# Fitting a nanobody to a Secretin/TonB domain

The surface this nanobody covers is a helix bearing acidic, polar and hydrophobic side chains, bordered by strands and loops. It belongs to the target, a Secretin/TonB short N-terminal domain-containing protein from a Deltaproteobacteria bacterium.

Target sequence: MLPLALLTTFLAAPPSKTVSLELVDAPITHALTLIAEVGDLQLVMGDDVKGTVTVSLVDVAWEDAFNAVLLTHGLVAVPVGELTVVKPAS

Starting nanobody: QVQLQESGGGLVQAGDSLRLSCAASGRTDNIQFMGWFRQAPGKEREFVAASGEFTLYADSVKGRFTISRNNAKNTVYLQMNSLKPEDTAVYYCVALTAEGSPTKRRRGVKYYWGQGTQVTVSS

Folding the sequences together gives this model.
Amino acid sequence: MLPLALLTTFLAAPPSKTVSLELVDAPITHALTLIAEVGDLQLVMGDDVKGTVTVSLVDVAWEDAFNAVLLTHGLVAVPVGELTVVKPAS
Amino acid sequence: QVQLQESGGGLVQAGDSLRLSCAASGRTDNIQFMGWFRQAPGKEREFVAASGEFTLYADSVKGRFTISRNNAKNTVYLQMNSLKPEDTAVYYCVALTAEGSPTKRRRGVKYYWGQGTQVTVSS
Repeated sequence: MLPLALLTTFLAAPPSKTVSLELVDAPITHALTLIAEVGDLQLVMGDDVKGTVTVSLVDVAWEDAFNAVLLTHGLVAVPVGELTVVKPAS
Repeated sequence: QVQLQESGGGLVQAGDSLRLSCAASGRTDNIQFMGWFRQAPGKEREFVAASGEFTLYADSVKGRFTISRNNAKNTVYLQMNSLKPEDTAVYYCVALTAEGSPTKRRRGVKYYWGQGTQVTVSS
């Protein structure tokens, strides 16, 4: 009986990088910057991006964390070339 | 490409409860979060609650409001207990969608809004 080893390794697509954060009344620009570093984003934010955020996240996809912080303050992210511009939603 | 239909608003007295509903239709596969904003007369629209991979609440409603979601129906609910006059506002359902596939350089979001439902809490 000839053994035939099946060498096919099933690889799922890599999962998104995750982030864990515990922030209490942190400046929203600080929160966004921390998460953007995980996602390798180059952020640009004007002085109209203000406020604080309180959030407790454990092993959350960085995209979900980023979008959640945007949502709590009605912000959008717009790609402009290699940059990601964060501004209030109209 | 996402349509939102709210229901459940009304006039109540302080201490009462209301339950808001919002059903999403159209292209719902890219919705990351569904939730609620509100706008009182003469004030800016403010975040209330959202549900997605996890749940978020504004500090002003924590412990009184509960958001829940029926994914099979693409419907989000806001149970509002212990209502106060300062909760008086037009409540807007919101859906937050991600633009295309995520890349490290491209993270866009898009908001879809319902028509709004009036909640009035009298003292």

All structures and outcomes here are computed predictions, untested by experiment. Numbering runs sequentially along each chain, without an antibody scheme. Each candidate makes substitutions in the template, the best nanobody so far, whose binding loops are CDR1, CDR2 and CDR3.

## The helix and its neighbouring strand

Problem 1. Gln32, hydrogen-bonded to target Asn67, becomes Asn; Phe33, resting on target Ala68 and Leu71, becomes Ala. Is this a predicted improvement?

Solution. No, a large step backward. No reliable complex emerges, perhaps because the shorter side chains cannot reach the helix.

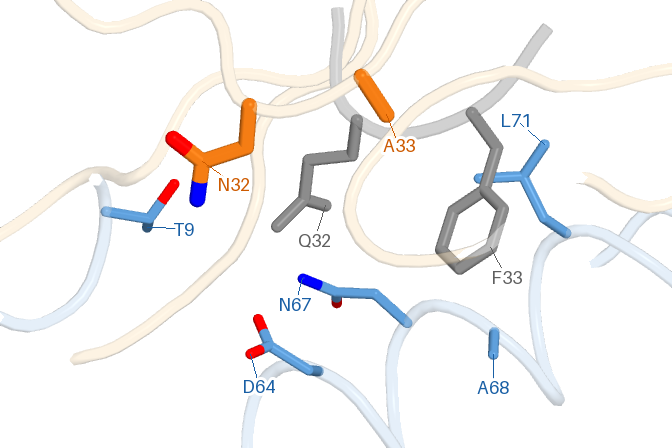
Gln32 to Asn and Phe33 to Ala, old side chains gray and new orange, with target Asn67, Ala68 and Leu71 in blue. In every panel, a dashed line is a polar contact in that particular model; the description keeps to bonds found in a majority of the models.

Problem 2. Leu56, against target Ala68, becomes Ile; Arg107, without a steady partner, becomes Phe. Is predicted binding preserved?

Solution. Preserved and improved, making this the template. Ile56 meets target Thr72, Phe107 meets target Leu41 and Trp62, and binder Gly108 gains a backbone hydrogen bond to target Asn67. Burying more hydrophobic surface may explain the gain.

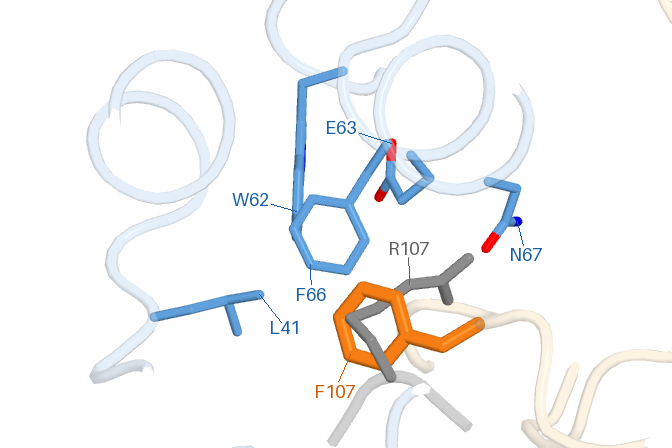
Arg107 to Phe, with target Leu41, Trp62 and Phe66.

Problem 3. Val109 only grazes target Val76 and Ala77. Does modelled binding fall with Val109 to Leu?

Solution. Yes, it falls. Leucine settles against target Asn67 and Ala77, so the contacts do not explain the loss.

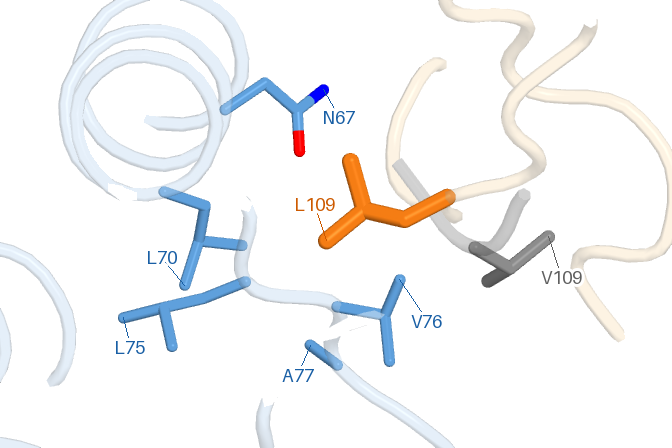
Val109 to Leu, with target Asn67, Val76 and Ala77.

Problem 4. Phe107, on target Leu41 and Trp62, becomes Ala. Tyr111, which hydrogen-bonds to the target backbone and covers the patch around target Leu71 and Val76, becomes Gln. Should we expect an improvement?

Solution. No, a severe setback, with no dependable pose. Removing both rings probably strips away too much hydrophobic packing.

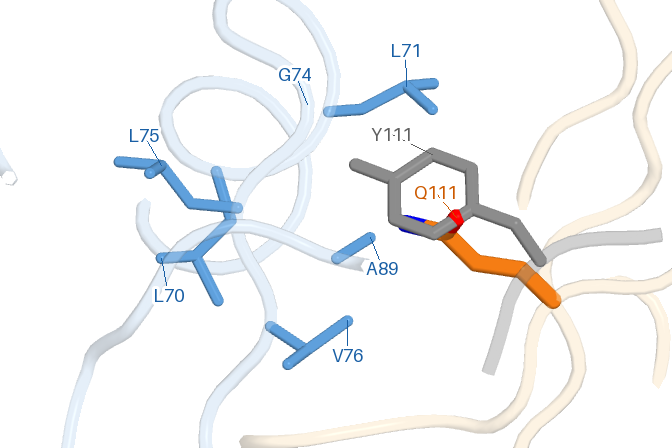
Tyr111 to Gln, with target Leu71, Leu75 and Val76.

Problem 5. Leu96 touches target Asn67, to which the backbone of Arg106 hydrogen-bonds. Does predicted binding survive Leu96 to His with Arg106 to Ser?

Solution. No, it is greatly reduced, and the nanobody's placement becomes uncertain. Polar histidine may suit this spot poorly, or serine may unsettle CDR3.

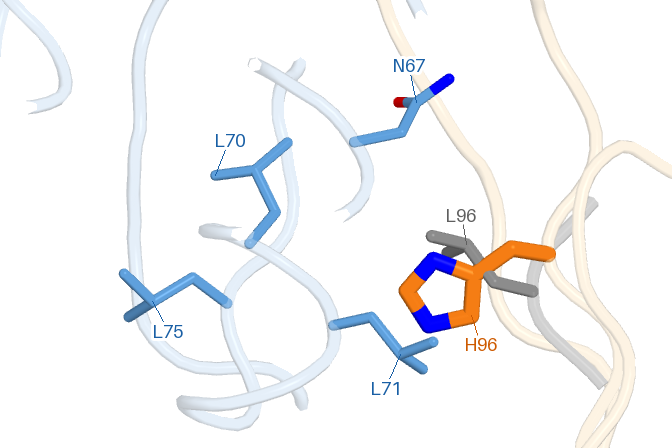
Leu96 to His, with target Asn67 and Leu71.

Problem 6. Gly100, with no lasting contact, becomes Tyr; Tyr111, bonded to the backbone of target Leu70 and Leu75, becomes Ile. Does computed binding go down?

Solution. No, it goes up, and both substitutions are kept. Tyr100 lies against target Trp62 and Glu63 and hydrogen-bonds to the backbone of target Gly39. Ile111 loses the hydrogen bonds but still covers target Leu71, Gly74 and Val76, suggesting that hydrophobic contact suffices there.

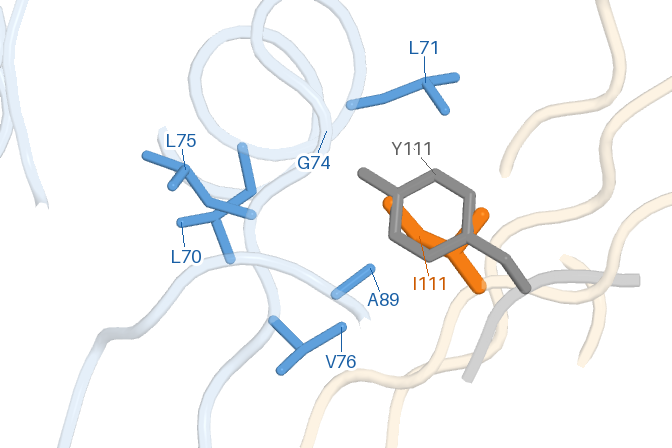
Tyr111 to Ile, with target Leu71, Gly74 and Val76.

## Around the helix's acidic end

Problem 7. Glu53, beside target Asp64, becomes Ala; Ile56, on target Ala68 and Thr72, becomes Leu. Leu96, on target Asn67 and Leu71, becomes Tyr; Gly108, brushing target Ala77 and Pro79, becomes Val. Is this predicted to beat the template?

Solution. No, it fares far worse and finds no convincing pose. Added bulk at binder positions 96 or 108 could be responsible, but neither is tested alone.

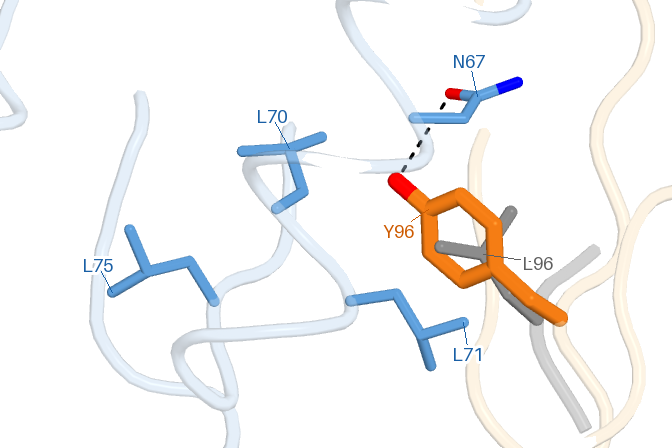
Leu96 to Tyr, with target Asn67, Leu70 and Leu71.

Problem 8. Phe54 nestles among target Leu57, Val60, Asp64 and Ala68. Is modelled binding preserved with Phe54 to Asp?

Solution. No, it drops sharply, leaving no trustworthy complex. The likely cause is trading a well-packed ring for a negative charge beside target Asp64.

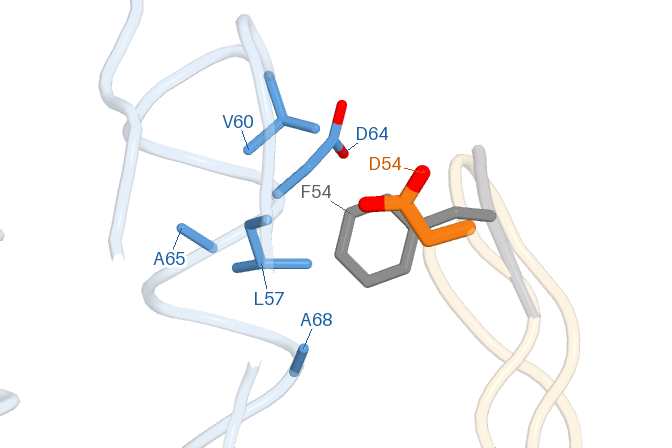
Phe54 to Asp, laid onto the template's pose, with target Leu57, Val60 and Asp64.

Problem 9. Ala98 scarcely reaches target Asn67. Does Ala98 to Ser lower predicted binding?

Solution. No, it raises it, giving a new template. Serine hydrogen-bonds to target Asn67, apparently supplying a polar partner with little extra bulk.

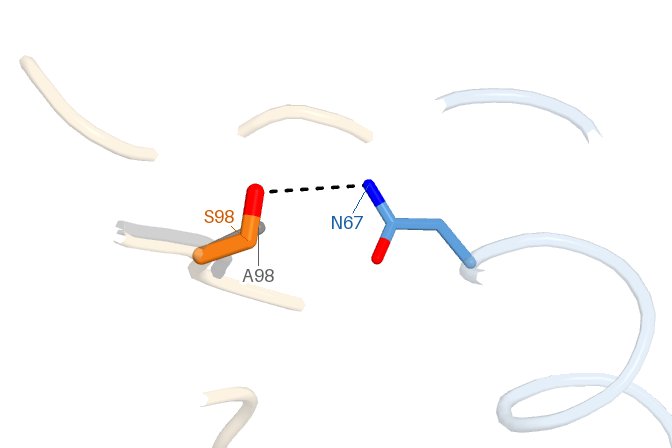
Ala98 to Ser, with target Asn67.

Problem 10. Glu53, close to the like charge of target Asp64, becomes Ser, and Pro102, without steady contact, becomes Gly. Gln32 and Lys110, skimming target Asn67 and Val76 respectively, become Ala and Leu. Is an improvement predicted?

Solution. Yes, and all four carry forward. Ser53 hydrogen-bonds to target Asp64, while the other three gain no contacts. Binder Tyr100 now bonds to target Glu63 but leaves target Trp62, and binder Arg106 and Val109 reach target Glu82 and Phe66 respectively. Relief of repulsion is a plausible explanation, though not an isolated one.

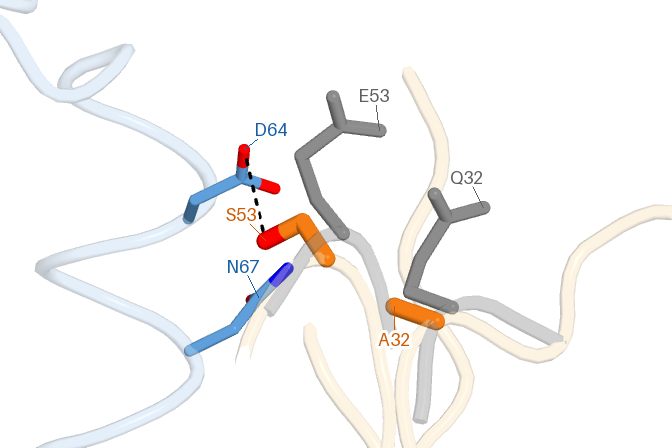
Glu53 to Ser and Gln32 to Ala, with target Asp64 and Asn67.

Problem 11. Leu96, on target Asn67 and Leu71, becomes Thr; Tyr100, hydrogen-bonded to target Glu63, becomes Lys. Does computed binding hold?

Solution. No, it is reduced, although Thr96 hydrogen-bonds to target Asn67 and Lys100 forms a salt bridge with target Glu63. These polar pairings may not repay the loss of larger nonpolar surfaces.

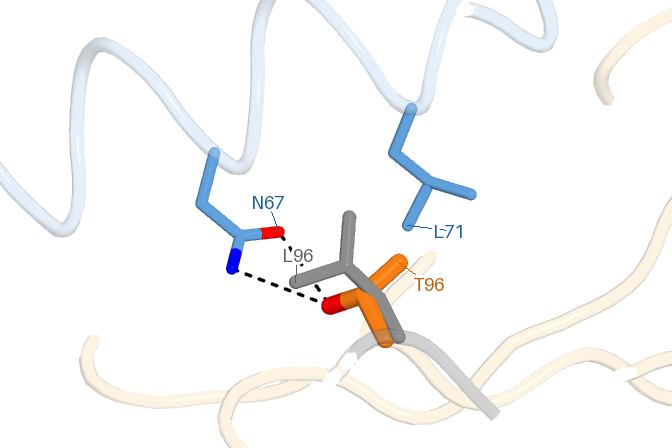
Leu96 to Thr, with target Asn67 and Leu71.

## CDR3 across helix, strand and loop

Problem 12. Tyr100, partner of target Glu63, becomes Ile; Ile111, on target Leu71, Gly74, Val76 and Ala89, becomes Met. Does predicted binding decline?

Solution. Yes, it declines. Ile100 touches target Trp62 and Glu63 but has no hydroxyl to bond with, and Met111 misses target Val76. Either loss could matter.

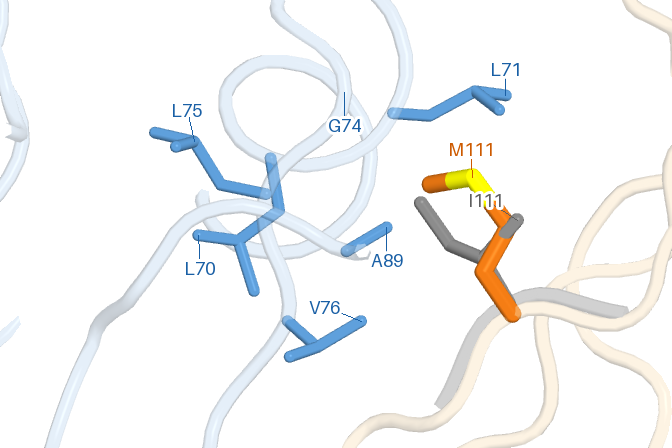
Ile111 to Met, with target Leu71, Val76 and Ala89.

Problem 13. Ser53, bonded to target Asp64, becomes Ala; Leu96, on target Asn67 and Leu71, becomes Phe. Arg106, along target Pro79, Gly81 and Glu82, becomes Glu; Phe107, on target Trp62, Glu63 and Phe66, becomes Tyr. Is this a predicted advance?

Solution. No, a large step backward. The new rings add contacts, but hydrogen bonds to target Glu63, Asp64 and Gly81 disappear. Those losses, and an acid near target Glu82, may outweigh the added packing.

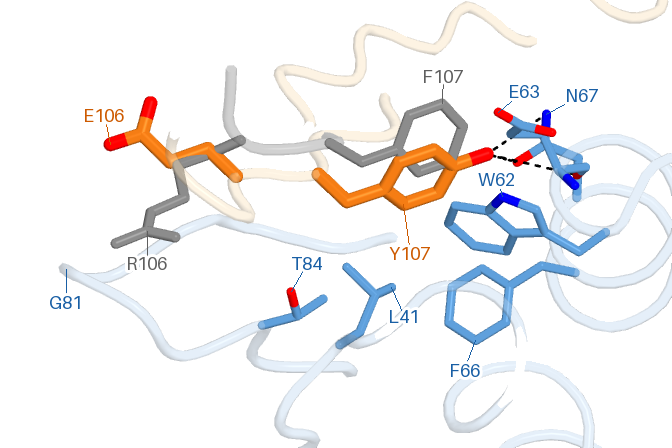
Phe107 to Tyr and Arg106 to Glu, with target Trp62, Asn67 and Gly81.

Problem 14. Ser98 hydrogen-bonds to target Asn67, and Arg106 to the backbone of target Gly81. Is modelled binding preserved with Ser98 to Thr and Arg106 to Val?

Solution. No, it is much reduced. Val106 still touches target Pro79 and Glu82, but both hydrogen bonds vanish, which probably contributes.

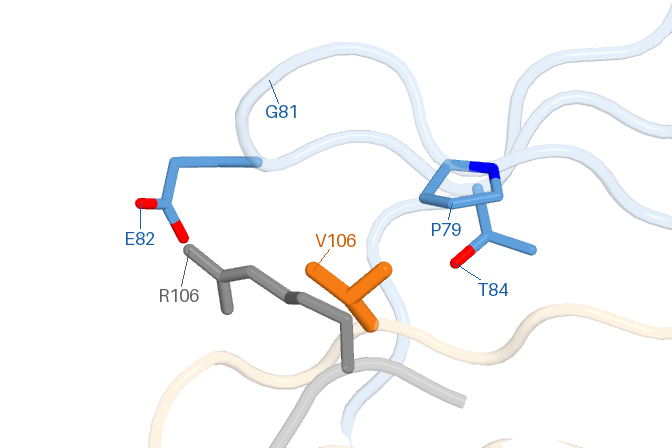
Arg106 to Val, with target Pro79, Gly81 and Glu82.

Problem 15. Phe107, against target Trp62, Glu63 and Phe66, becomes Lys; Val109, against target Phe66, Leu70 and Ala77, becomes Ile. Does expected binding go down?

Solution. Yes, steeply. Ile109 keeps valine's contacts, whereas Lys107 merely grazes target Pro79, so the missing ring is the likelier cause.

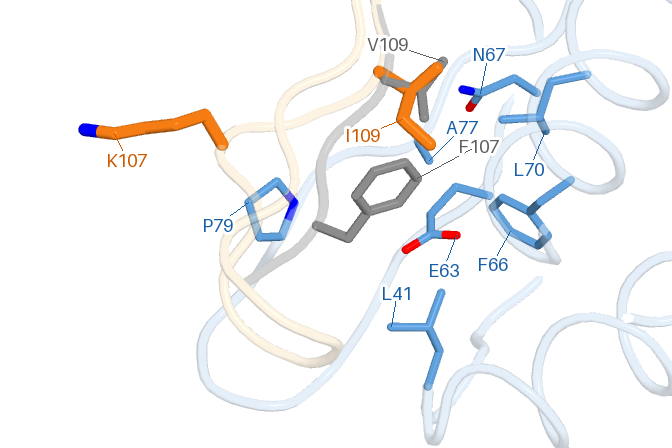
Val109 to Ile and Phe107 to Lys, with target Phe66, Leu70 and Pro79.

Problem 16. Tyr100, bonded to target Glu63, becomes Phe; Val109, paired backbone to backbone with target Ala77, becomes Leu. Does the prediction improve?

Solution. No, it is far worse. Phe100 loses steady contact, and Leu109 only brushes target Val76. The hydroxyl may anchor the loop, and leucine, already unfavorable alone, may displace it.

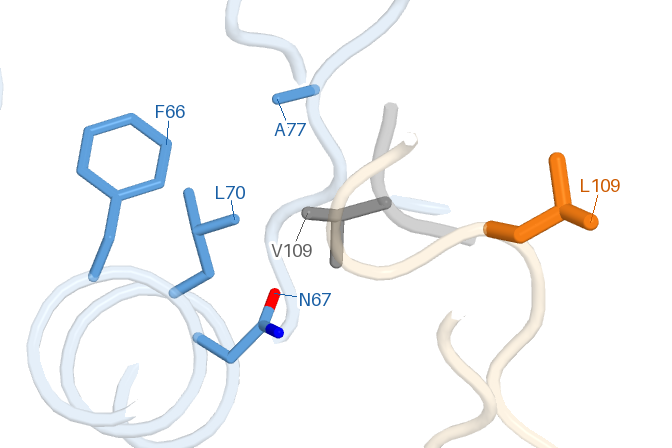
Val109 to Leu, with target Phe66, Leu70 and Ala77.

Problem 17. Leu110 lightly touches target Val76. Is predicted binding preserved with Leu110 to Tyr?

Solution. Yes, essentially preserved, and the template stays. Tyrosine only skims target Val76 through Pro79, suggesting a peripheral position.

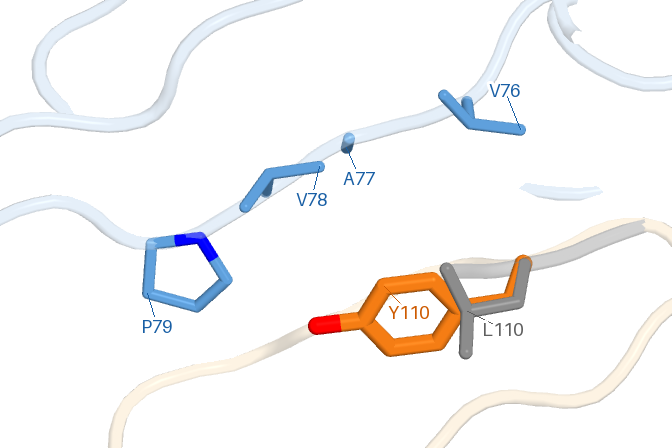
Leu110 to Tyr, with target Val76 through Pro79.

## The whole interface

Candidate 10 is the overall best, predicted to be far better than the start, with a confidently modelled interface. It also carries the substitutions of candidates 2, 6 and 9.

Final nanobody: QVQLQESGGGLVQAGDSLRLSCAASGRTDNIAFMGWFRQAPGKEREFVAASGSFTIYADSVKGRFTISRNNAKNTVYLQMNSLKPEDTAVYYCVALTSEYSGTKRRFGVLIYWGQGTQVTVSS

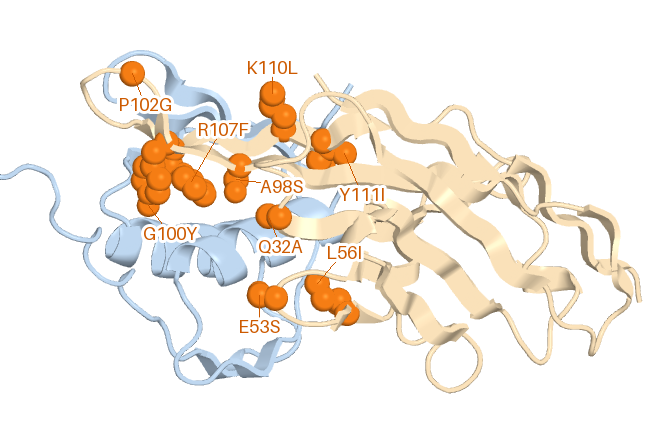
The final complex, target pale blue and binder pale orange, with side chains changed from the start as orange spheres.

What does this target want? The predictions favor hydrophobic cover for its helix and strand: binder Phe54 over target Ala68, Phe107 against target Trp62 and Phe66, and binder Phe33, Phe37, Leu96 and Ile111 around target Leu71. Compact Val109 pairs its backbone with target Ala77.

Around that core, they favor hydrogen-bond donors: binder Ser53, Ser98, Tyr100 and Arg106 for target Asp64, Asn67, Glu63 and Gly81, respectively.

They disfavor aspartate at binder position 54 and leucine at 109. Less certainly, since the substitutions come in groups, they discourage acids at binder positions 53 and 106, losing the rings at 33, 100 and 107, and replacing Leu96 with polar or aromatic residues.